A binder for this site has to cover exposed aromatic and aliphatic side chains on a few strands and their neighbouring loops, while accommodating the polar and acidic groups beside them. The target was an inhibitor I9 domain-containing protein from Aspergillus subgenus Circumdati, and the binder was a nanobody. Nothing was measured in a lab: every structure and outcome came from a computer model.

Target sequence: MPVIVYVADREMFRDDDSIFHEILASHGIQKGDYEVELYATFPMLIFDELSDDVISELETIEVVQIERVD

Starting nanobody: QVQLVESGGGSVQAGGSLRLSCAASGQTSSISVMGWFRQAPGKEREGVAALFVRSGATYYADSVKGRFTVSLDNAKNTVYLQMNSLKPEDTALYYCAALSVSGGSSGTVVIQNYWGQGTQVTVSA

Co-folded model of the target and the binder:
């Protein structure tokens, strides 16, 4: 089931050393494992699937919002 | 198809308030995000406020935090922007936007962006 991850802070997405990318990397997720679309002023990442553990960690970041796509 | 109709723009003096409305119609069930953007002459369009329809989460540009409030009437599919303590630098054309996200065939994602025509907000000193 596809998962959409919104990052409402463009700099957090652009900074490869941000906590956002640290969480992805800790679960073996790298650039190329998802598609990126820009919604006006902030990035939207599109995953074919994303585990509940990763979702829970990403949701601890204030500027991150996550939705599952039916 | 989603149509967005904005209203509520106008002229006010600094310190005043305005409330913008944006009514969505059509196939609104897949709208994930509704929000407000603005563009002043000679500047890039910037996000002002966003509201995630399912969770109710809201996000604001730093320049408007504490002064602007975005809200949604789900029954009417209408998003509002309450703008208080307006400043001359808030002068801009304000756009309503909606992001529709749905599943396509074979597990693909279909993304559609919808924009209103814009409503002018002018704040005089």
């Amino acid at each position: 089931m596809p998962v959409i991850v919104y990052v409402a802070d463009r700099e957090m997405f652009r900074d490869d050393d941000s906590i956002f990318h640290e969480i992805l990397a800790s679960h073996g997720i790298q650039k190329g494992d998802y598609e990126v679309e820009l919604y006006a002023t902030f990035p939207m990442l599109i995953f074919d699937e994303l585990s509940d553990d990763v979702i829970s960690e990403l949701e601890t970041i204030e500027v991150v919002q996550i939705e599952r796509v039916d | 198809q989603v149509q967005l109709v904005e209203s509520g723009g106008g002229s006010v003096q600094a310190g005043g308030s305005l409330r913008l409305s944006c009514a969505a119609s059509g196939q609104t069930s897949s709208i994930s995000v509704m929000g407000w953007f603005r563009q002043a002459p000679g500047k890039e369009r910037e996000g002002v406020a966003a509201l995630f329809v399912r969770s109710g989460a809201t996000y604001y540009a730093d320049s408007v935090k504490g002064r602007f409030t975005v809200s949604l009437d789900n029954a009417k599919n209408t998003v509002y922007l309450q703008m208080n303590s307006l400043k001359p630098e808030d002068t801009a054309l304000y756009y309503c936007a909606a992001l529709s996200v749905s599943g396509g065939s074979s597990g693909t994602v279909v993304i559609q962006n919808y924009w209103g025509q814009g409503t002018q907000v002018t704040v005089s000193a």

Both chains are numbered sequentially, with no antibody scheme. Initially, the nanobody's V33, F52 and L99 gathered around target Y6, while framework F37 lay against the target's Y39, A40 and T41. Binder S32 and S55 hydrogen-bonded to target E67 and Q65, respectively. Each mutant was made from, and compared with, the best design so far, called the working design.

The first mutant, S32D with G107L, ranked worse. S32 in CDR1 had bonded to target E67, and G107 in CDR3 had grazed target P2. Aspartate could repel that glutamate, though the model found no reliable pose to show it.

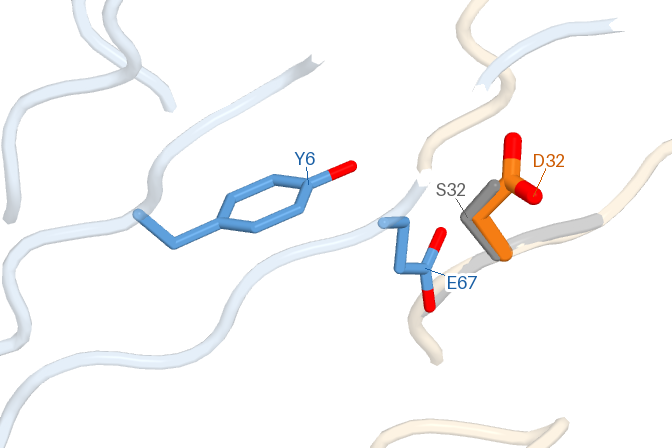
S32D on the earlier pose near target Y6 and E67, with the old side chain gray, the new one orange and target residues blue. Only one of the repeated predictions is pictured each time, with dashes for its possible hydrogen bonds; some don't hold up in repeat predictions, and the text doesn't count them.

With S32F and V109Y, predicted affinity fell. Phenylalanine could not keep the serine's hydrogen bond, and tyrosine may have been too large where CDR3's V109 had met target P2 and I46. The docking was uncertain.

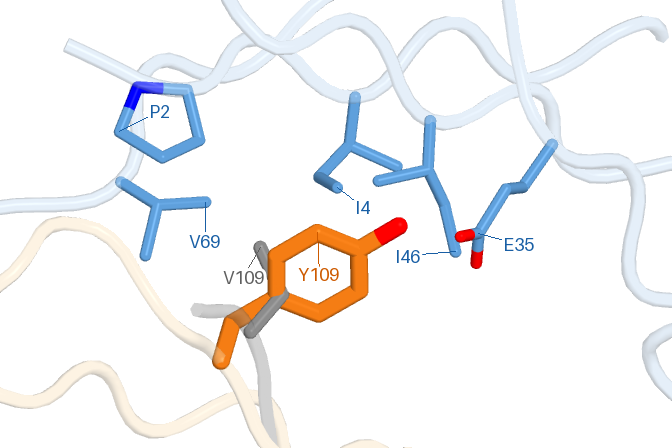
V109Y on the earlier pose, with target P2, I4 and I46.

S32L plus S55Y also ranked worse, without a dependable pose. Both serines had formed hydrogen bonds, to target E67 and Q65, so bulky replacements may have suited this polar edge poorly.

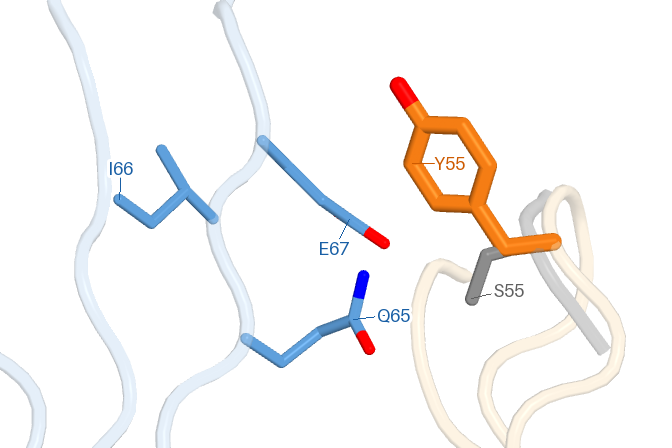
S55Y on the earlier pose, beside target Q65 and E67.

Pairing A98Q with G103Y lowered predicted affinity. These small CDR3 residues had only brushed the target, A98 at Y39 and G103 at V69 and D70. No trustworthy pose emerged to explain the loss.

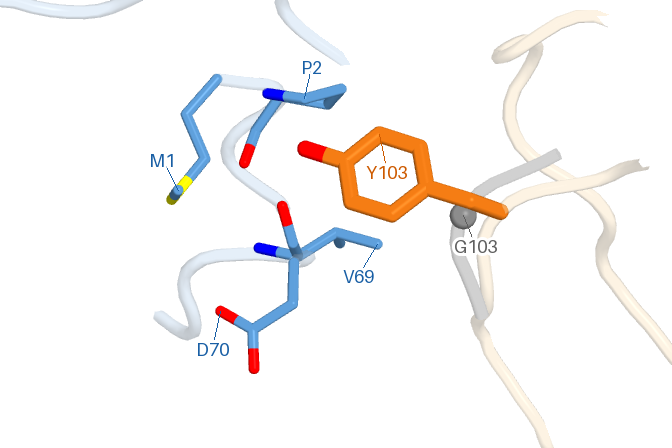
G103Y on the earlier pose, near target P2, V69 and D70.

G103D and G107R together ranked worse, again with the docking unresolved. Losing two glycines may have restricted CDR3, and the aspartate might have faced target D70. The starting nanobody remained the working design.

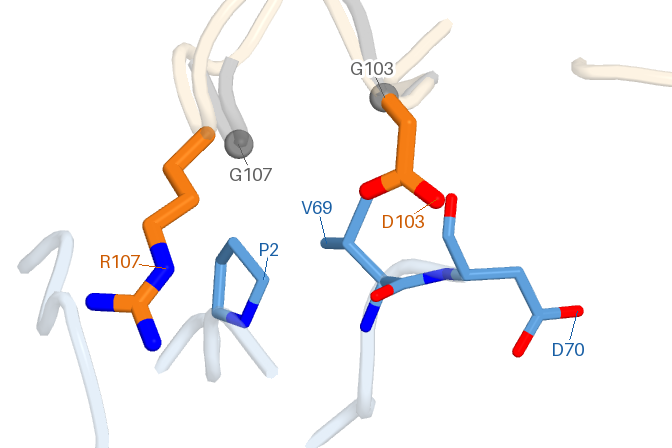
G103D and G107R on the earlier pose, with target P2, V69 and D70.

Predicted affinity rose with A50W and Q112E. A50 in CDR2 had made no consistent contact, whereas tryptophan reached target T41 and F42. Position 112 in CDR3 had no stable contact before or after. The broad indole covering a hydrophobic loop was the likelier cause, though the mutations were not separated. Both entered the working design.

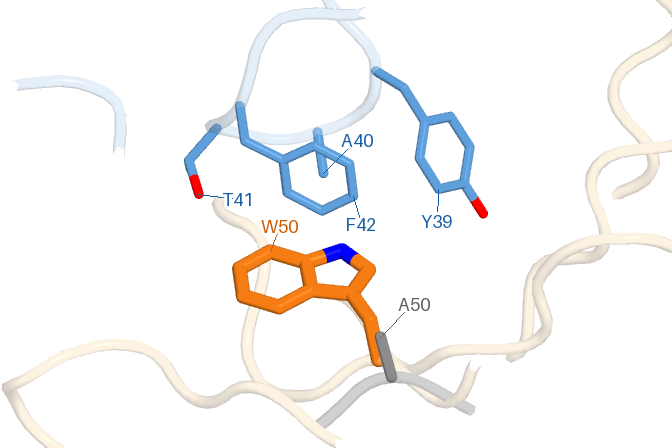
A50W beside target Y39, A40, T41 and F42.

The S55K, N113W mutant ranked far worse. In CDR2, lysine rested against target Q65 without the serine's hydrogen bond. In CDR3, tryptophan met target F42, where asparagine had by then only skimmed Y39. Binder S32 also switched its bond from target E67 to Y6, and A57 left Q65. The added aromatic contact apparently could not offset a disturbed polar edge.

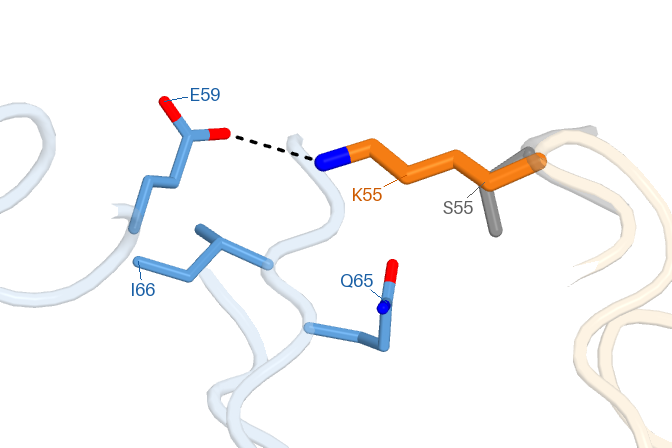
S55K near target E59, Q65 and I66.

Under V33M and W50V, predicted affinity dropped. V33 in CDR1 had touched target Y6 and Y39, but methionine kept only Y39. Valine at 50 gave up target T41 and F42 and scarcely reached A40. Binder F52 lost F42 too, and S32 lost its E67 bond, suggesting a generally looser fit.

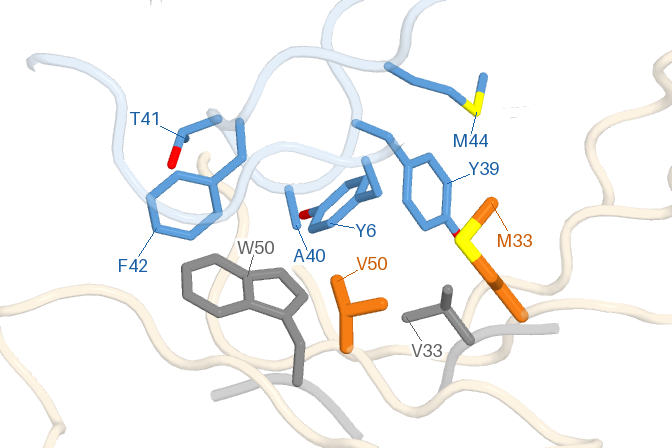
W50V and V33M among target Y6, Y39, T41 and F42.

F52N with L99V ranked much worse and could not be placed reliably. F52 in CDR2 had covered target Y6, F42 and Q65, and L99 in CDR3 had covered Y6, Y39 and M44. Shrinking both probably removed much of the central nonpolar packing.

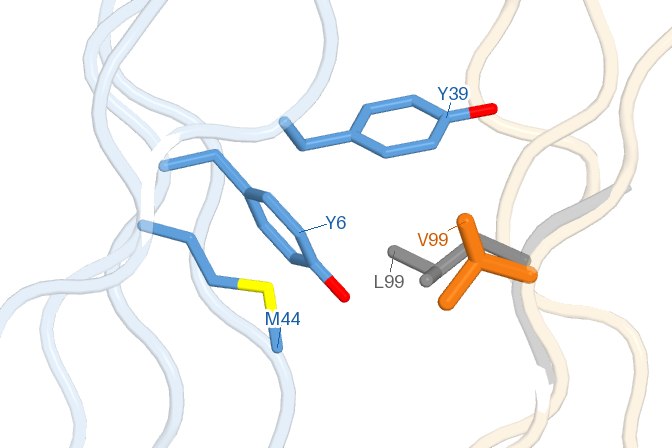
L99V on the earlier pose, with target Y6, Y39 and M44.

V33I combined with L99W reduced predicted affinity. Isoleucine kept target Y6 and traded Y39 for F42. Tryptophan kept Y39 and gained F42 but lost Y6 and M44, while binder F52 left F42 and A57 left Q65. Leucine may simply have fitted the centre better.

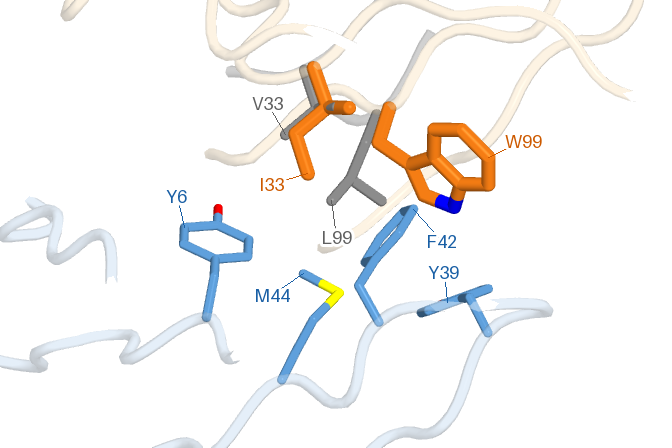
L99W and V33I among target Y6, Y39, F42 and M44.

F52Y and V109A ranked better, in a shifted pose. Tyrosine kept target Y6 and Q65 but released F42, which binder V33 and F37 now touched. Position 109, previously on target P2 and I4, now met P2 and V69. Binder S32 gained a bond to Y6, while Y59 lost its bond to the backbone of target E62. A hydroxyl-bearing ring near glutamine and a smaller CDR3 residue may have let the surfaces settle together. Both mutations joined the working design.

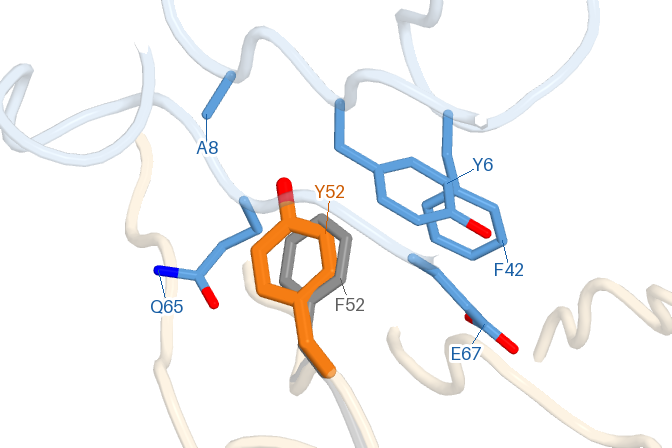
F52Y with target Y6, F42, Q65 and E67.

Predicted affinity fell sharply for Y52H with A109T, and no credible pose remained. Histidine offered a smaller, more polar ring to target Y6 and Q65, while threonine added a polar branch where alanine had met P2 and V69. Either could have been responsible.

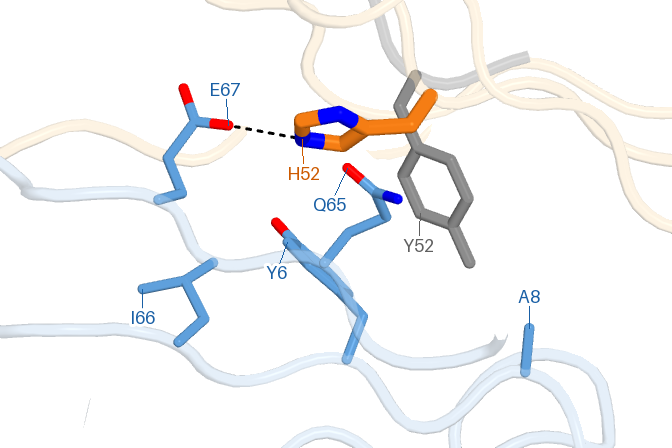
Y52H near target Y6, Q65 and E67.

Reverting two positions, W50A and Y52F, gave a mutant that ranked far worse and docked differently. W50 had been lying on target A8, F42 and P43; alanine met only Y39. Phenylalanine kept target Y6 but exchanged Q65 for I4, M44 and E67. The two CDR2 rings may have set the orientation together.

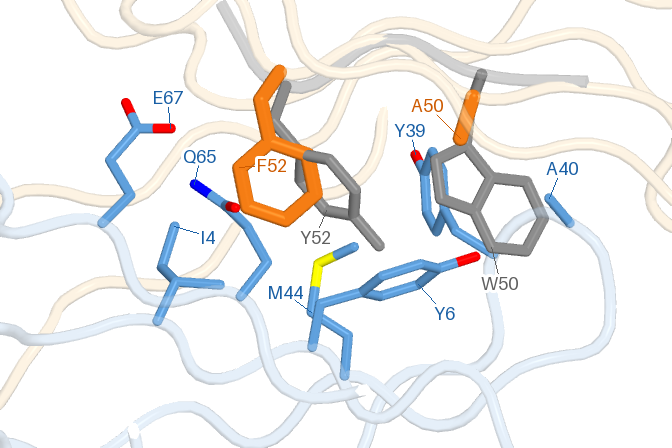
Y52F and W50A, with the old binder laid onto the new pose, near target I4, Y6, Y39 and M44.

Y52H, this time with G107S, cut predicted affinity steeply and left the pose undetermined. G107 had hardly touched target P2. Two large losses sharing histidine cast suspicion on it as a partner for target Y6 and Q65, though it was never tried alone.

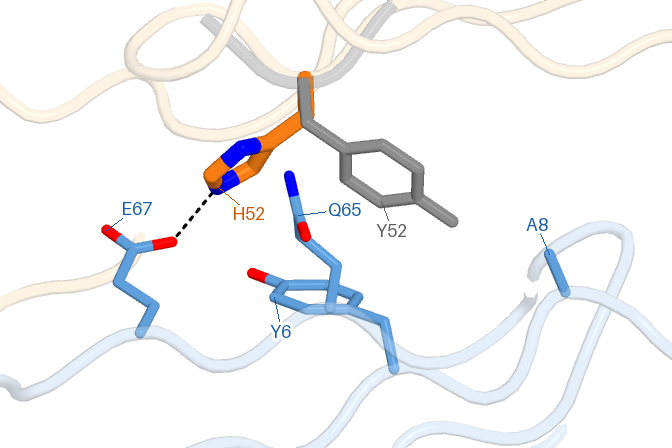
Y52H beside target Y6, A8, Q65 and E67.

G35Y plus A57S ranked much worse, with no convincing pose. G35 in CDR1 had lain just within reach of target F42, so a tyrosine might have crowded that ring. Serine added polarity where CDR2's A57 had rested on target Q65.

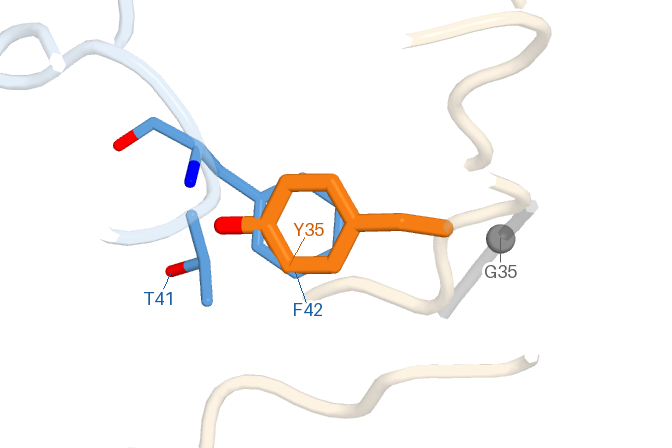
G35Y on the earlier pose, near target T41 and F42.

For Y52L and T108V, predicted affinity declined. Leucine retained target Y6 and Q65, and CDR3 position 108 went from grazing target P2 to meeting D48, an unlikely partner for valine. As the pose shifted, binder S32 lost its bond to Y6, V33 left F42 and F37 left T41, both turning to Y39. Keeping the same partners at 52 did not preserve the wider fit.

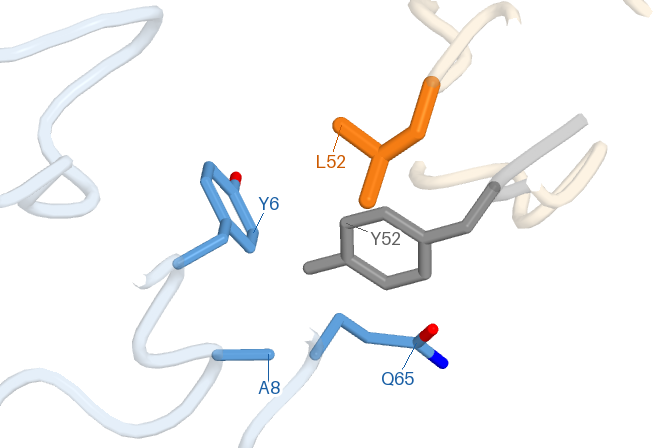
Y52L with target Y6, A8 and Q65.

S32N with A97D ranked far worse and shifted the pose. Asparagine touched target E67 but lost the serine's bonds to it and Y6. In CDR3, A97 had lain on target F42; aspartate instead hydrogen-bonded to Y39. Binder V33 and F37 also left F42, suggesting that a charge was unwelcome beside this ring.

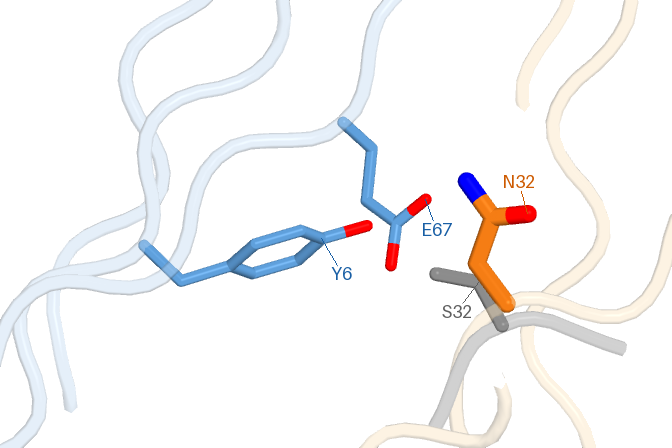
S32N near target Y6 and E67.

Predicted affinity dropped heavily with V33I and Y52G, in a different pose. Isoleucine kept target Y6 but swapped F42 for I4. Glycine, with no side chain to cover Y6 or Q65, only grazed E67, and the missing ring probably mattered most.

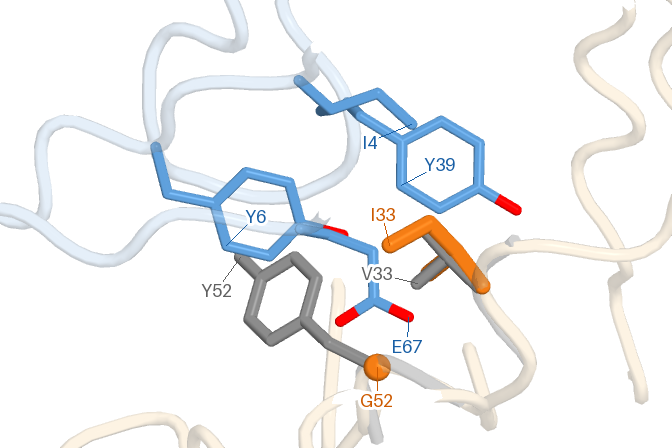
V33I and Y52G, with the old binder laid onto the new pose, near target I4, Y6 and E67.

The best design overall carried A50W, F52Y, V109A and Q112E. It ranked far better than the start, with a moderately confident predicted interface.

Final nanobody: QVQLVESGGGSVQAGGSLRLSCAASGQTSSISVMGWFRQAPGKEREGVAWLYVRSGATYYADSVKGRFTVSLDNAKNTVYLQMNSLKPEDTALYYCAALSVSGGSSGTAVIENYWGQGTQVTVSA

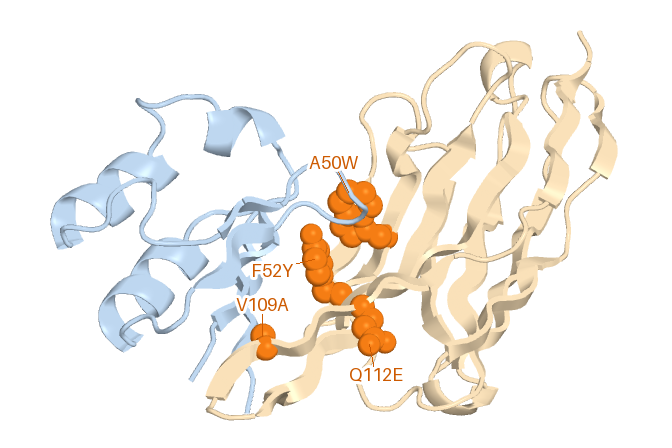
The final complex, with the target pale blue, the binder pale orange and side chains that differ from the start as orange spheres.

The predictions favor a binder that surrounds target Y6 and F42 with well-fitted, largely nonpolar side chains: tryptophan at 50, tyrosine at 52, valine at 33, leucine at 99 and phenylalanine at 37. They favor small residues at 35, 97 and 109, with I111 covering target M44 and I46. At the polar edge, they favor serines at 32 and 55 bonding to target Y6, E67 and Q65, alongside R54 in a salt bridge with E67. Because mutations always came in pairs, these preferences are inferences. They argue against replacing those serines, shrinking the CDR2 rings, swapping out the CDR3 glycines at 103 and 107, or placing a charge beside target F42.